Mutations in a nanobody designed against a pentapeptide repeat protein

The target is a pentapeptide repeat protein from Nocardia tenerifensis, possibly a single domain of it.

Target sequence: MDGTDLTSANLAGANLCHASLIGALLTGSNLAAADFTGADLSDADLTDAVIAGAHWGEIKYSVNTKWPSGFRPPVSR

Starting nanobody, numbered sequentially along the chain: QVQLVESGGGLAKPGGSLRLSCVATGTDFVIYVMGWYRQAPGKDRELVAEIFRDGTINYADSVKGRFTISRDDAKNAVYLQMSDLKSEDTAVYYCNILVFEEEDGESLLYEYWGQGTRVTVSS

The predicted pose of the binder on its target:
Amino acid sequence: MDGTDLTSANLAGANLCHASLIGALLTGSNLAAADFTGADLSDADLTDAVIAGAHWGEIKYSVNTKWPSGFRPPVSR
Amino acid sequence: QVQLVESGGGLAKPGGSLRLSCVATGTDFVIYVMGWYRQAPGKDRELVAEIFRDGTINYADSVKGRFTISRDDAKNAVYLQMSDLKSEDTAVYYCNILVFEEEDGESLLYEYWGQGTRVTVSS
Repeated sequence: MDGTDLTSANLAGANLCHASLIGALLTGSNLAAADFTGADLSDADLTDAVIAGAHWGEIKYSVNTKWPSGFRPPVSR
Repeated sequence: QVQLVESGGGLAKPGGSLRLSCVATGTDFVIYVMGWYRQAPGKDRELVAEIFRDGTINYADSVKGRFTISRDDAKNAVYLQMSDLKSEDTAVYYCNILVFEEEDGESLLYEYWGQGTRVTVSS
């Protein structure tokens, strides 16, 4: 799903485990309770996404990944 | 590696002011979040204030309107102006940062903590 335009998509509760979301456009999407375990979010844009209750285990991301304002992603180590 | 140098703590009277400073030093890092946590005796460490790379600021409810966080990007520094201090503000204050560091072609996010600076508010 690299580079996929998912702007404003409803992905609440979605199973995105181990998904390749490199450069994906998730701006304004509903990701509430979505499971990103093992996903690669490098360069993805999650600006304004709803992320309450989402699972972030073992995710990969980059300095270019854009998070919703005020979000602390899990540290890499 | 990143190192944090904290300063500015000490003793204040109720209603007084203190300014905390924290400077991140090192090479090849990009700051994502800078901020302050505090831990009072017998309590868990709690967020006081933080400022994100995009300029977003969060404050604990207990300090809103009394504390102001700011940063100096050229110095990789964060400051906490504490005003109208109360006895409940007595704690050890810890600088906290999240930084990206490059390792083997990957950007990795690391968390660093200062050693803590004591703030005591008593009459």

All structures and outcomes here are model predictions, and none has been checked by experiment.

Round 1. Y32F+L108F changes the binder's Tyr32 in CDR1, which packs against target Trp67 and Pro73 and hydrogen-bonds to the backbone of target Phe71, and its Leu108 in CDR3, which rests on target Ser76. The variant comes out about level in the prediction, and the starting design remains the incumbent. Both phenylalanines keep the packing, but the hydrogen bond goes with the hydroxyl. The ring at 32 probably matters more than that bond, unless the two mutations offset each other.

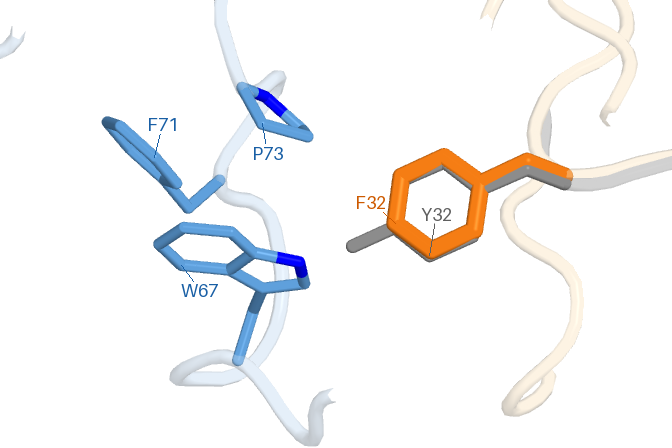
Y32F beside target Trp67, Phe71 and Pro73, with the old side chain gray, the new one orange and the target's residues blue. Throughout, dashed lines are the polar contacts of just the one model drawn; a bond that most other predictions lack is treated as absent in the text.

Round 2. R53K+E111R replaces Arg53 in CDR2, which only grazes target Val63, and Glu111 in CDR3, which forms a salt bridge with target Arg72. The pair is predicted to weaken binding and is dropped. The variant has no reliable placement on the target. Putting a positive charge where an acid met Arg72 is the likelier cause, although neither mutation is tested alone.

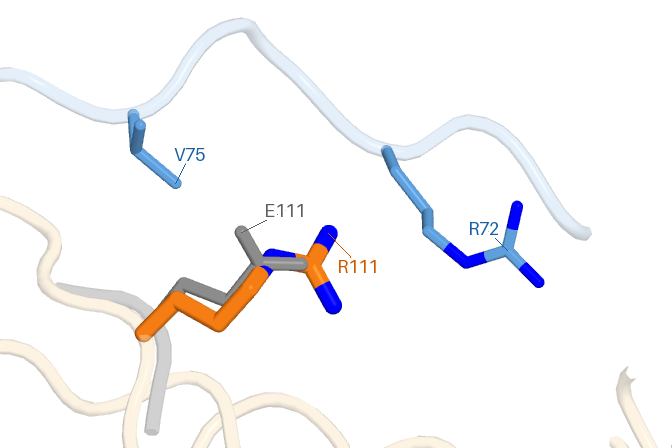
E111R with target Arg72 and Val75.

Round 3. F52L+L108W alters Phe52 in CDR2, whose ring lies against target Gly70, Phe71 and Arg72, along with Leu108, which touches target Ser76. This design falls far behind the incumbent in the prediction, and its position on the target is uncertain. Leucine is hydrophobic but lacks a flat face to lay along that loop, and tryptophan adds considerable bulk at 108. Either could contribute.

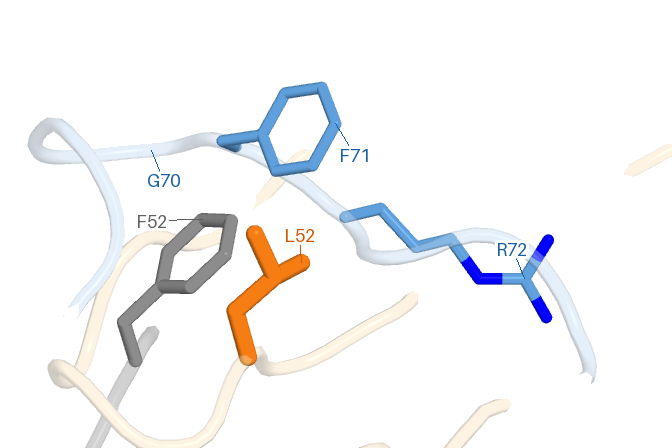
F52L against target Gly70, Phe71 and Arg72.

Round 4. F52W+L108W puts tryptophan at the same two binder positions, where Phe52 covers target Gly70 to Arg72 and Leu108 meets target Ser76. Predicted binding is again much worse, with no well-defined complex. Keeping position 52 aromatic does not rescue a design carrying Trp108, perhaps because the larger ring fits the loop poorly.

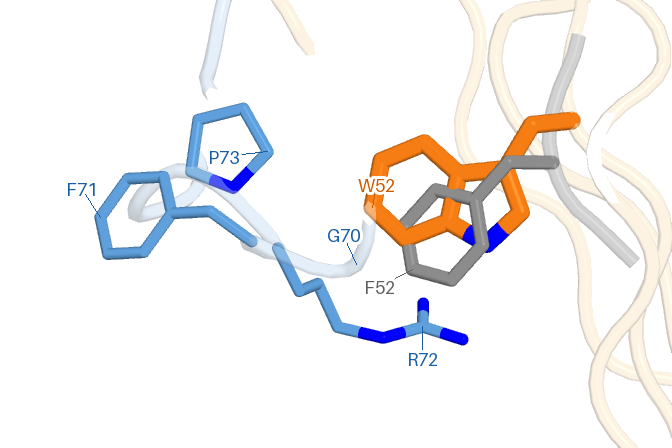
F52W with target Gly70, Phe71, Arg72 and Pro73.

Round 5. F52V+S107A shrinks both Phe52, on the target's Gly70 to Arg72 stretch, and Ser107 in CDR3, which packs against target Ser62 and Val63. The combination is predicted to weaken binding sharply and is set aside. No dependable binding geometry emerges. Valine probably cannot cover the surface that the ring does, but the simultaneous loss of the serine hydroxyl prevents a clean attribution.

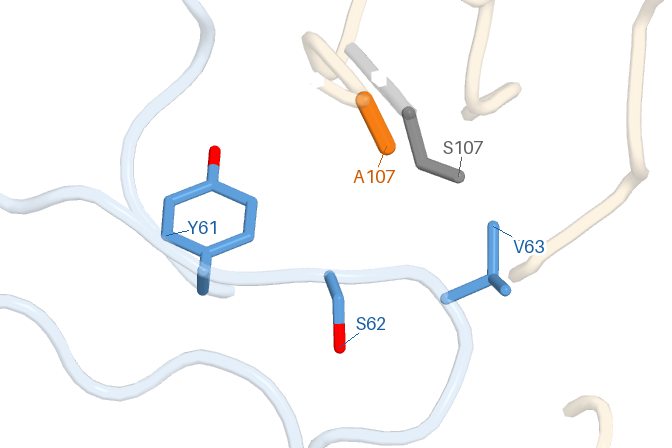
S107A near target Tyr61, Ser62 and Val63.

Round 6. V30M+S107I enlarges Val30 in CDR1, which contacts target Val63, and Ser107, which contacts target Ser62 and Val63. The variant comes out behind in the prediction, so the incumbent stands. Its contacts cannot be assigned with confidence. Two larger nonpolar side chains may crowd the area around target Val63, or position 107 may need a polar group.

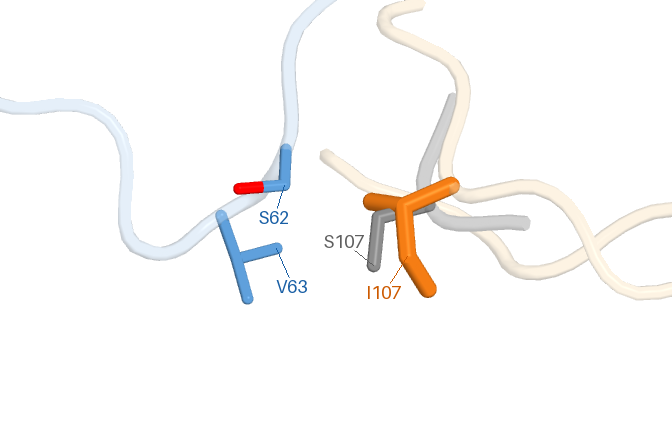
S107I next to target Ser62 and Val63.

Round 7. S107A alone removes the hydroxyl from the binder serine beside target Ser62 and Val63. It is predicted to bind worse and is not kept. The complex is poorly defined, and the incumbent shows no hydrogen bond from Ser107 to the target, so the contacts do not explain the loss. A preference for polarity here is plausible. The milder drop than in round 5 suggests that F52V added a cost there.

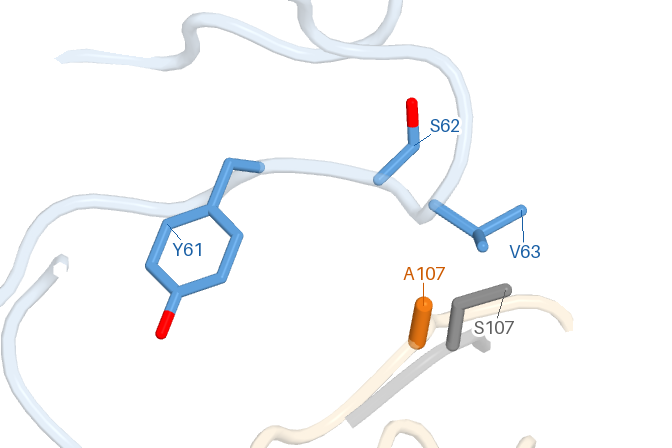
S107A with target Tyr61, Ser62 and Val63.

Round 8. L108W alone replaces the binder leucine that rests on target Ser76. The mutation is predicted to weaken binding and is discarded. It yields no reliable placement, and since phenylalanine was tolerated in round 1, tryptophan may simply be too large. Rounds 3 and 4 lost more, which implicates their mutations at position 52 as well.

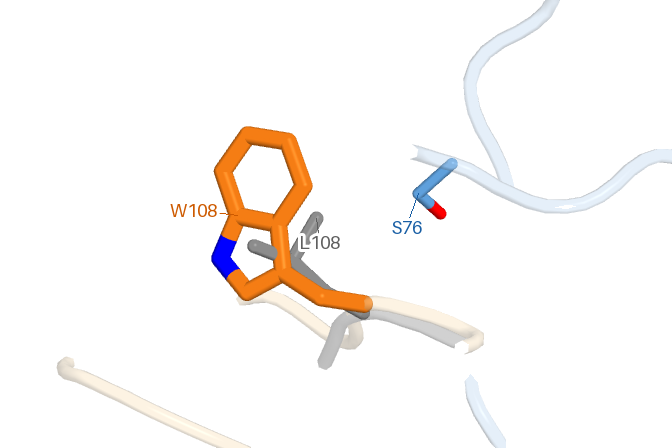
L108W beside target Ser76.

Round 9. F100Y adds a hydroxyl to Phe100 in CDR3, whose ring packs against target Tyr61, Ser62 and Val63. The design comes out ahead in the prediction and becomes the incumbent. Tyr100 retains the packing and gains a hydrogen bond to target Trp67, while binder Ser107 now bonds to the backbone of target Val63. The hydroxyl appears to reach a polar partner without disturbing the ring's fit.

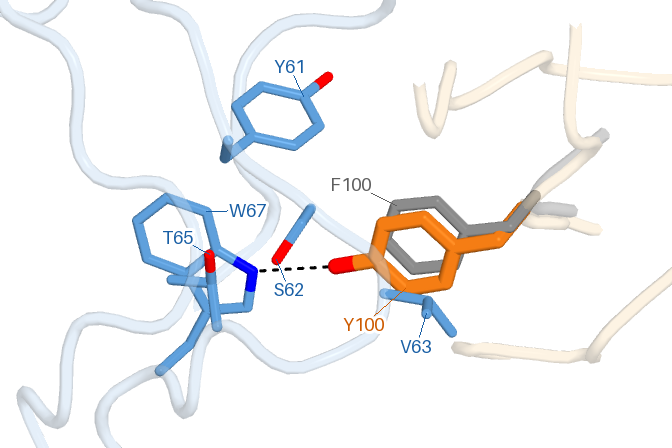
F100Y among target Tyr61, Ser62, Val63, Thr65 and Trp67.

Round 10. F52N exchanges the binder ring lying on target Gly70, Phe71 and Arg72 for a small polar amide. It is predicted to bind far worse than the incumbent and is dropped. The model finds no convincing arrangement of the two proteins. This single mutation, together with the leucine, tryptophan and valine results, suggests that the site favors the particular size and flat shape of phenylalanine.

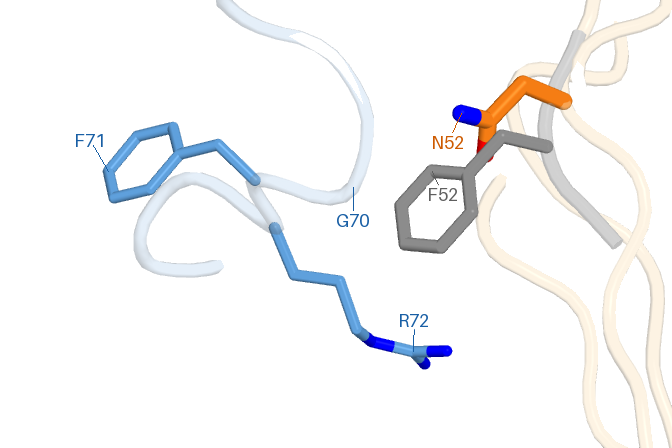
F52N facing target Gly70, Phe71 and Arg72.

Round 11. L98V+S107T changes Leu98 in CDR3, now touching target Arg72 and Val75, and Ser107, which packs on target Ser62 and Val63 and bonds to the Val63 backbone. The pair is predicted to strengthen binding, and both mutations join F100Y in the incumbent. Val98 touches only target Val75, and Thr107 shifts to target Tyr61 and Ser62, giving up the hydrogen bond. Binder Tyr110 and Glu111 gain packing on target Ser76 and Val75, respectively. Binder Leu109 trades a backbone hydrogen bond to target Ser76 for one to target Tyr61, and binder Val30 leaves target Val63. CDR3 seems to settle differently, but neither mutation can be credited separately.

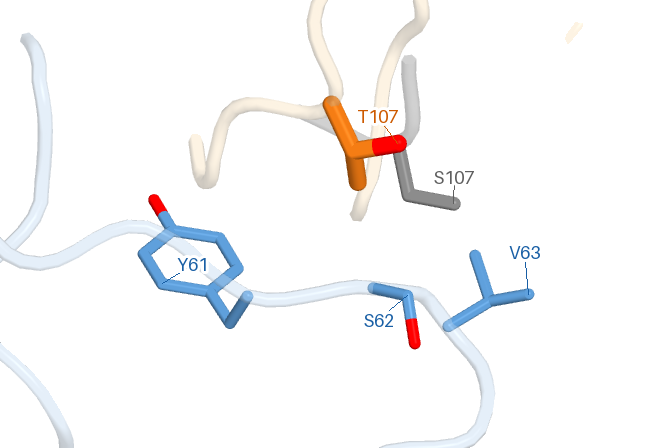
S107T alongside target Tyr61, Ser62 and Val63.

Round 12. T107D+L108I replaces the binder's Thr107, on target Tyr61 and Ser62, and its Leu108, on target Ser76. The variant is predicted to bind better and takes over as the incumbent. Asp107 packs against target Ser62 and Val63 and restores the hydrogen bond to the Val63 backbone, and binder Val30 regains its contact with that residue. Ile108 merely brushes target Tyr61 and Ser76. A short carboxylate is a good acceptor for a backbone amide, which may explain the gain, though a contribution from Ile108 cannot be excluded.

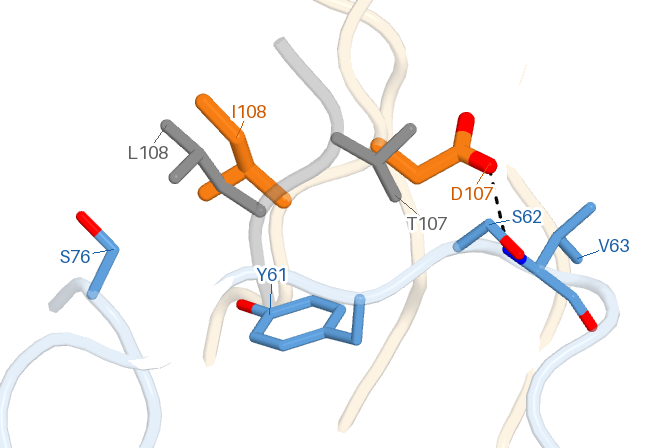
T107D+L108I with target Tyr61, Ser62, Val63 and Ser76.

Round 13. M34A+V98L trims Met34 in CDR1, which has no consistent contact with the target, and returns leucine to binder position 98, where valine packs on target Val75. The design comes out far behind in the prediction, and neither mutation is retained. Leu98 reaches target Arg72 as well as Val75, Ala34 makes no steady contact, and binder Glu111 loses its salt bridge to target Arg72. Leucine coexisted with that bridge in the starting design, so it is not a sufficient explanation. Removing methionine, which typically fills a nanobody's core here, may unsettle the loops.

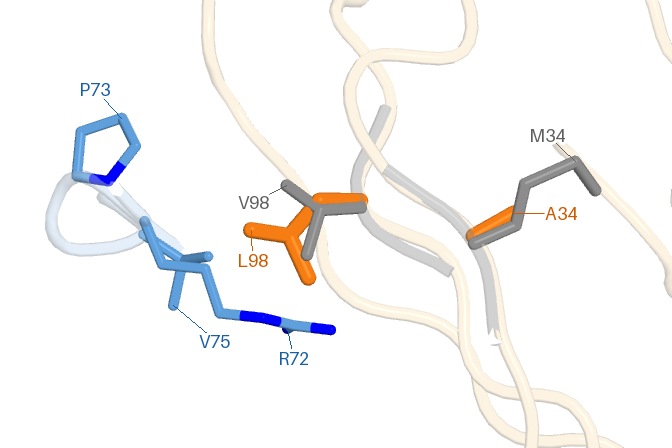
M34A+V98L with target Arg72, Pro73 and Val75.

Round 14. Y32R+V33K places positive charges in CDR1, where Tyr32 packs on target Trp67 and Pro73 and bonds to the Phe71 backbone, and Val33 touches target Arg72. A large loss of binding is predicted, and the incumbent is unchanged. The variant cannot be positioned with confidence. Loss of the aromatic ring and repulsion from target Arg72 are both plausible causes.

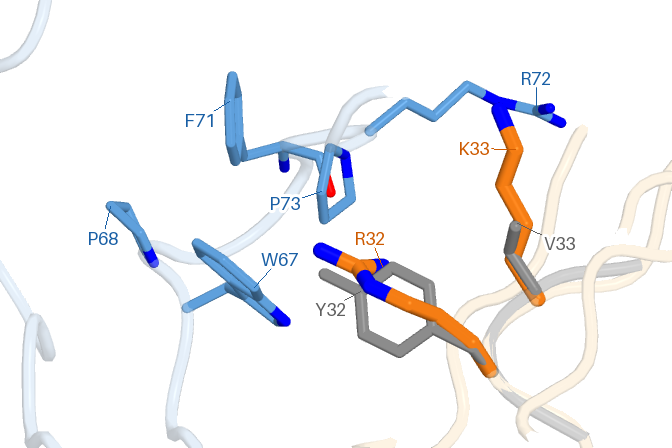
Y32R+V33K laid onto the earlier design's pose, with target Trp67, Pro68, Phe71, Arg72 and Pro73.

Round 15. Y100H+L109P alters two CDR3 residues. Tyr100 packs on target Tyr61 to Val63 and bonds to target Trp67, while Leu109 packs on target Tyr61, Pro73 and Val75 and uses its backbone to bond to target Tyr61 and Ser76. The pair is predicted to bind much worse and is set aside. No dependable complex results. Proline has no backbone amide hydrogen to donate, and histidine is probably too short to replace the tyrosine's hydrogen bond, so either may be responsible.

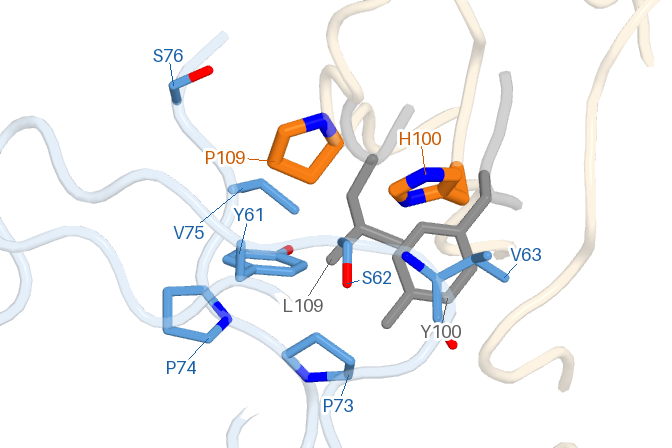
Y100H+L109P with target Tyr61, Ser62, Val63 and Pro73 to Ser76.

Round 16. F52L+N96L replaces the binder's Phe52, against target Gly70 to Arg72, and Asn96 in CDR3, which hydrogen-bonds to target Arg72. The prediction puts this variant far behind the incumbent and leaves its placement unclear. Target Arg72 would lose both an aromatic neighbor and a polar partner. The result fits the earlier losses at 52 but does not isolate the role of Asn96.

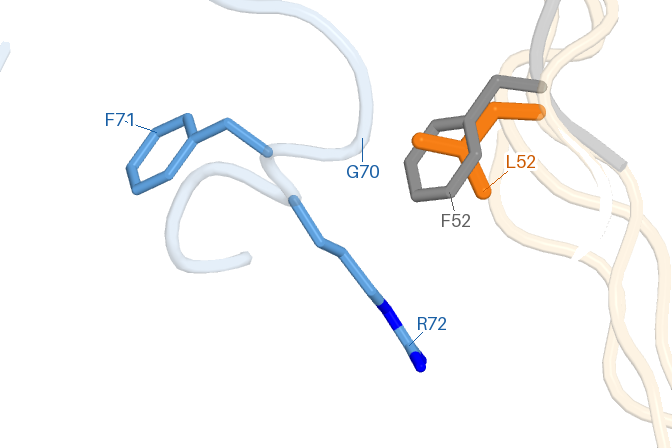
F52L beside target Gly70, Phe71 and Arg72.

Round 17. D54N+N96Y changes Asp54 in CDR2, hydrogen-bonded to target Ser69, and Asn96, hydrogen-bonded to target Arg72. Together they are predicted to weaken binding greatly and are not carried forward. Asn54 is left barely in contact with target Ser69. Tyr96 both bonds to and packs on target Arg72, and binder Tyr37 in the framework gains a hydrogen bond to it too. These added contacts do not account for the decline, which may reflect the lost Ser69 bond or strain from the bulky tyrosine.

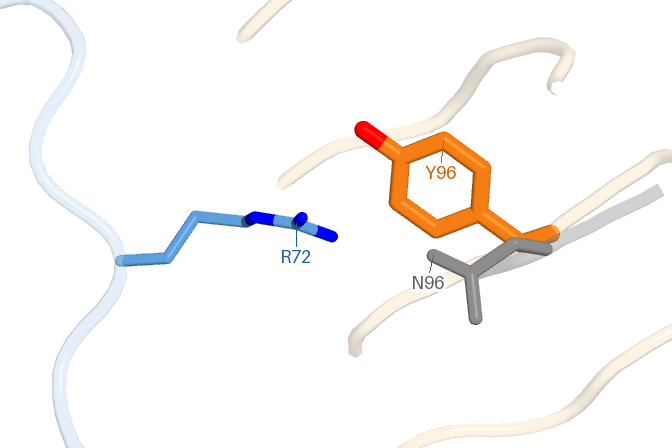
N96Y with target Arg72.

Round 18. E106R+L109Q modifies Glu106 in CDR3, by now only grazing target Lys60, and Leu109, which packs on target Tyr61, Pro73 and Val75 and makes backbone hydrogen bonds to target Tyr61 and Ser76. The variant is predicted to bind far worse, and the incumbent stays. Its interface is unresolved. Glutamine can still make backbone bonds but is likely a poor match for this nonpolar patch, and arginine may be repelled by target Lys60.

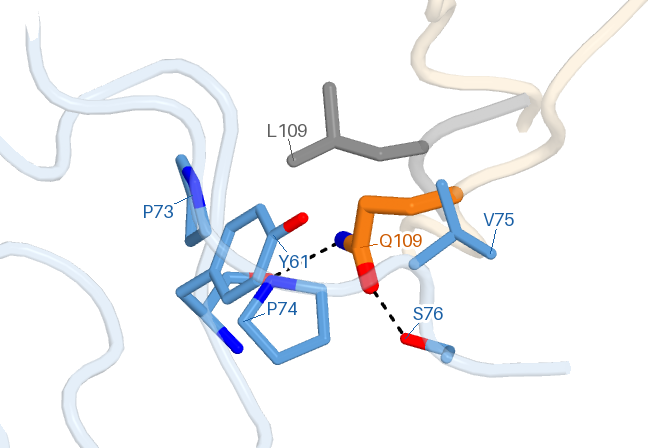
L109Q among target Tyr61, Pro73, Pro74, Val75 and Ser76.

The best design is the incumbent from round 12, which differs from the start by L98V+F100Y+S107D+L108I. It comes out far ahead of the starting nanobody in the prediction, with a confidently modelled interface.

Final sequence: QVQLVESGGGLAKPGGSLRLSCVATGTDFVIYVMGWYRQAPGKDRELVAEIFRDGTINYADSVKGRFTISRDDAKNAVYLQMSDLKSEDTAVYYCNIVVYEEEDGEDILYEYWGQGTRVTVSS

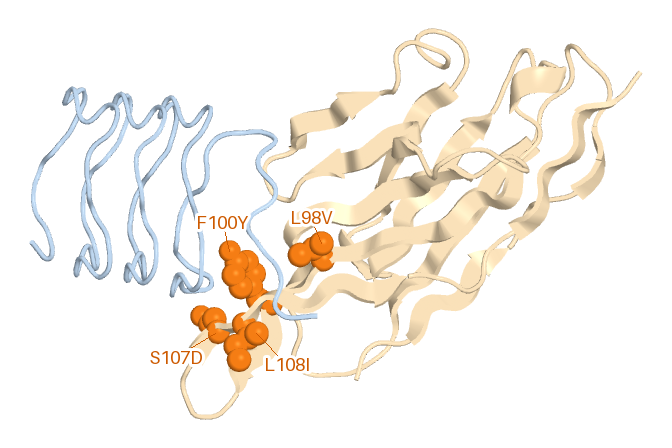
The final complex, with the target pale blue, the binder pale orange and the side chains that differ from the start as orange spheres.

The predictions favor a binder that grips the target's loops from Tyr61 to Arg77 and gives target Arg72 complementary neighbors. On the binder, these are the acids Glu50 and Glu111, polar Asn96, nonpolar Val33 and the ring of Phe52, for which no tested substitute does as well. An aromatic ring at binder position 32 suits target Trp67 and Pro73, and Asp54 supplies a hydrogen bond to target Ser69.

In CDR3, they favor tyrosine at 100, the only gain traced to a single mutation, and a short polar residue at 107, with aspartate in the best design. Val98 and Leu109 provide nonpolar packing on target Val75, and the backbone at 109 should remain free to hydrogen-bond. The predictions argue against replacing Phe52, against alanine at 107 and against tryptophan at 108. On the less certain evidence of paired mutations, they also disfavor new positive charges near target Arg72 or Lys60, proline or glutamine at 109, shortening Met34, and replacing Asp54 or Asn96.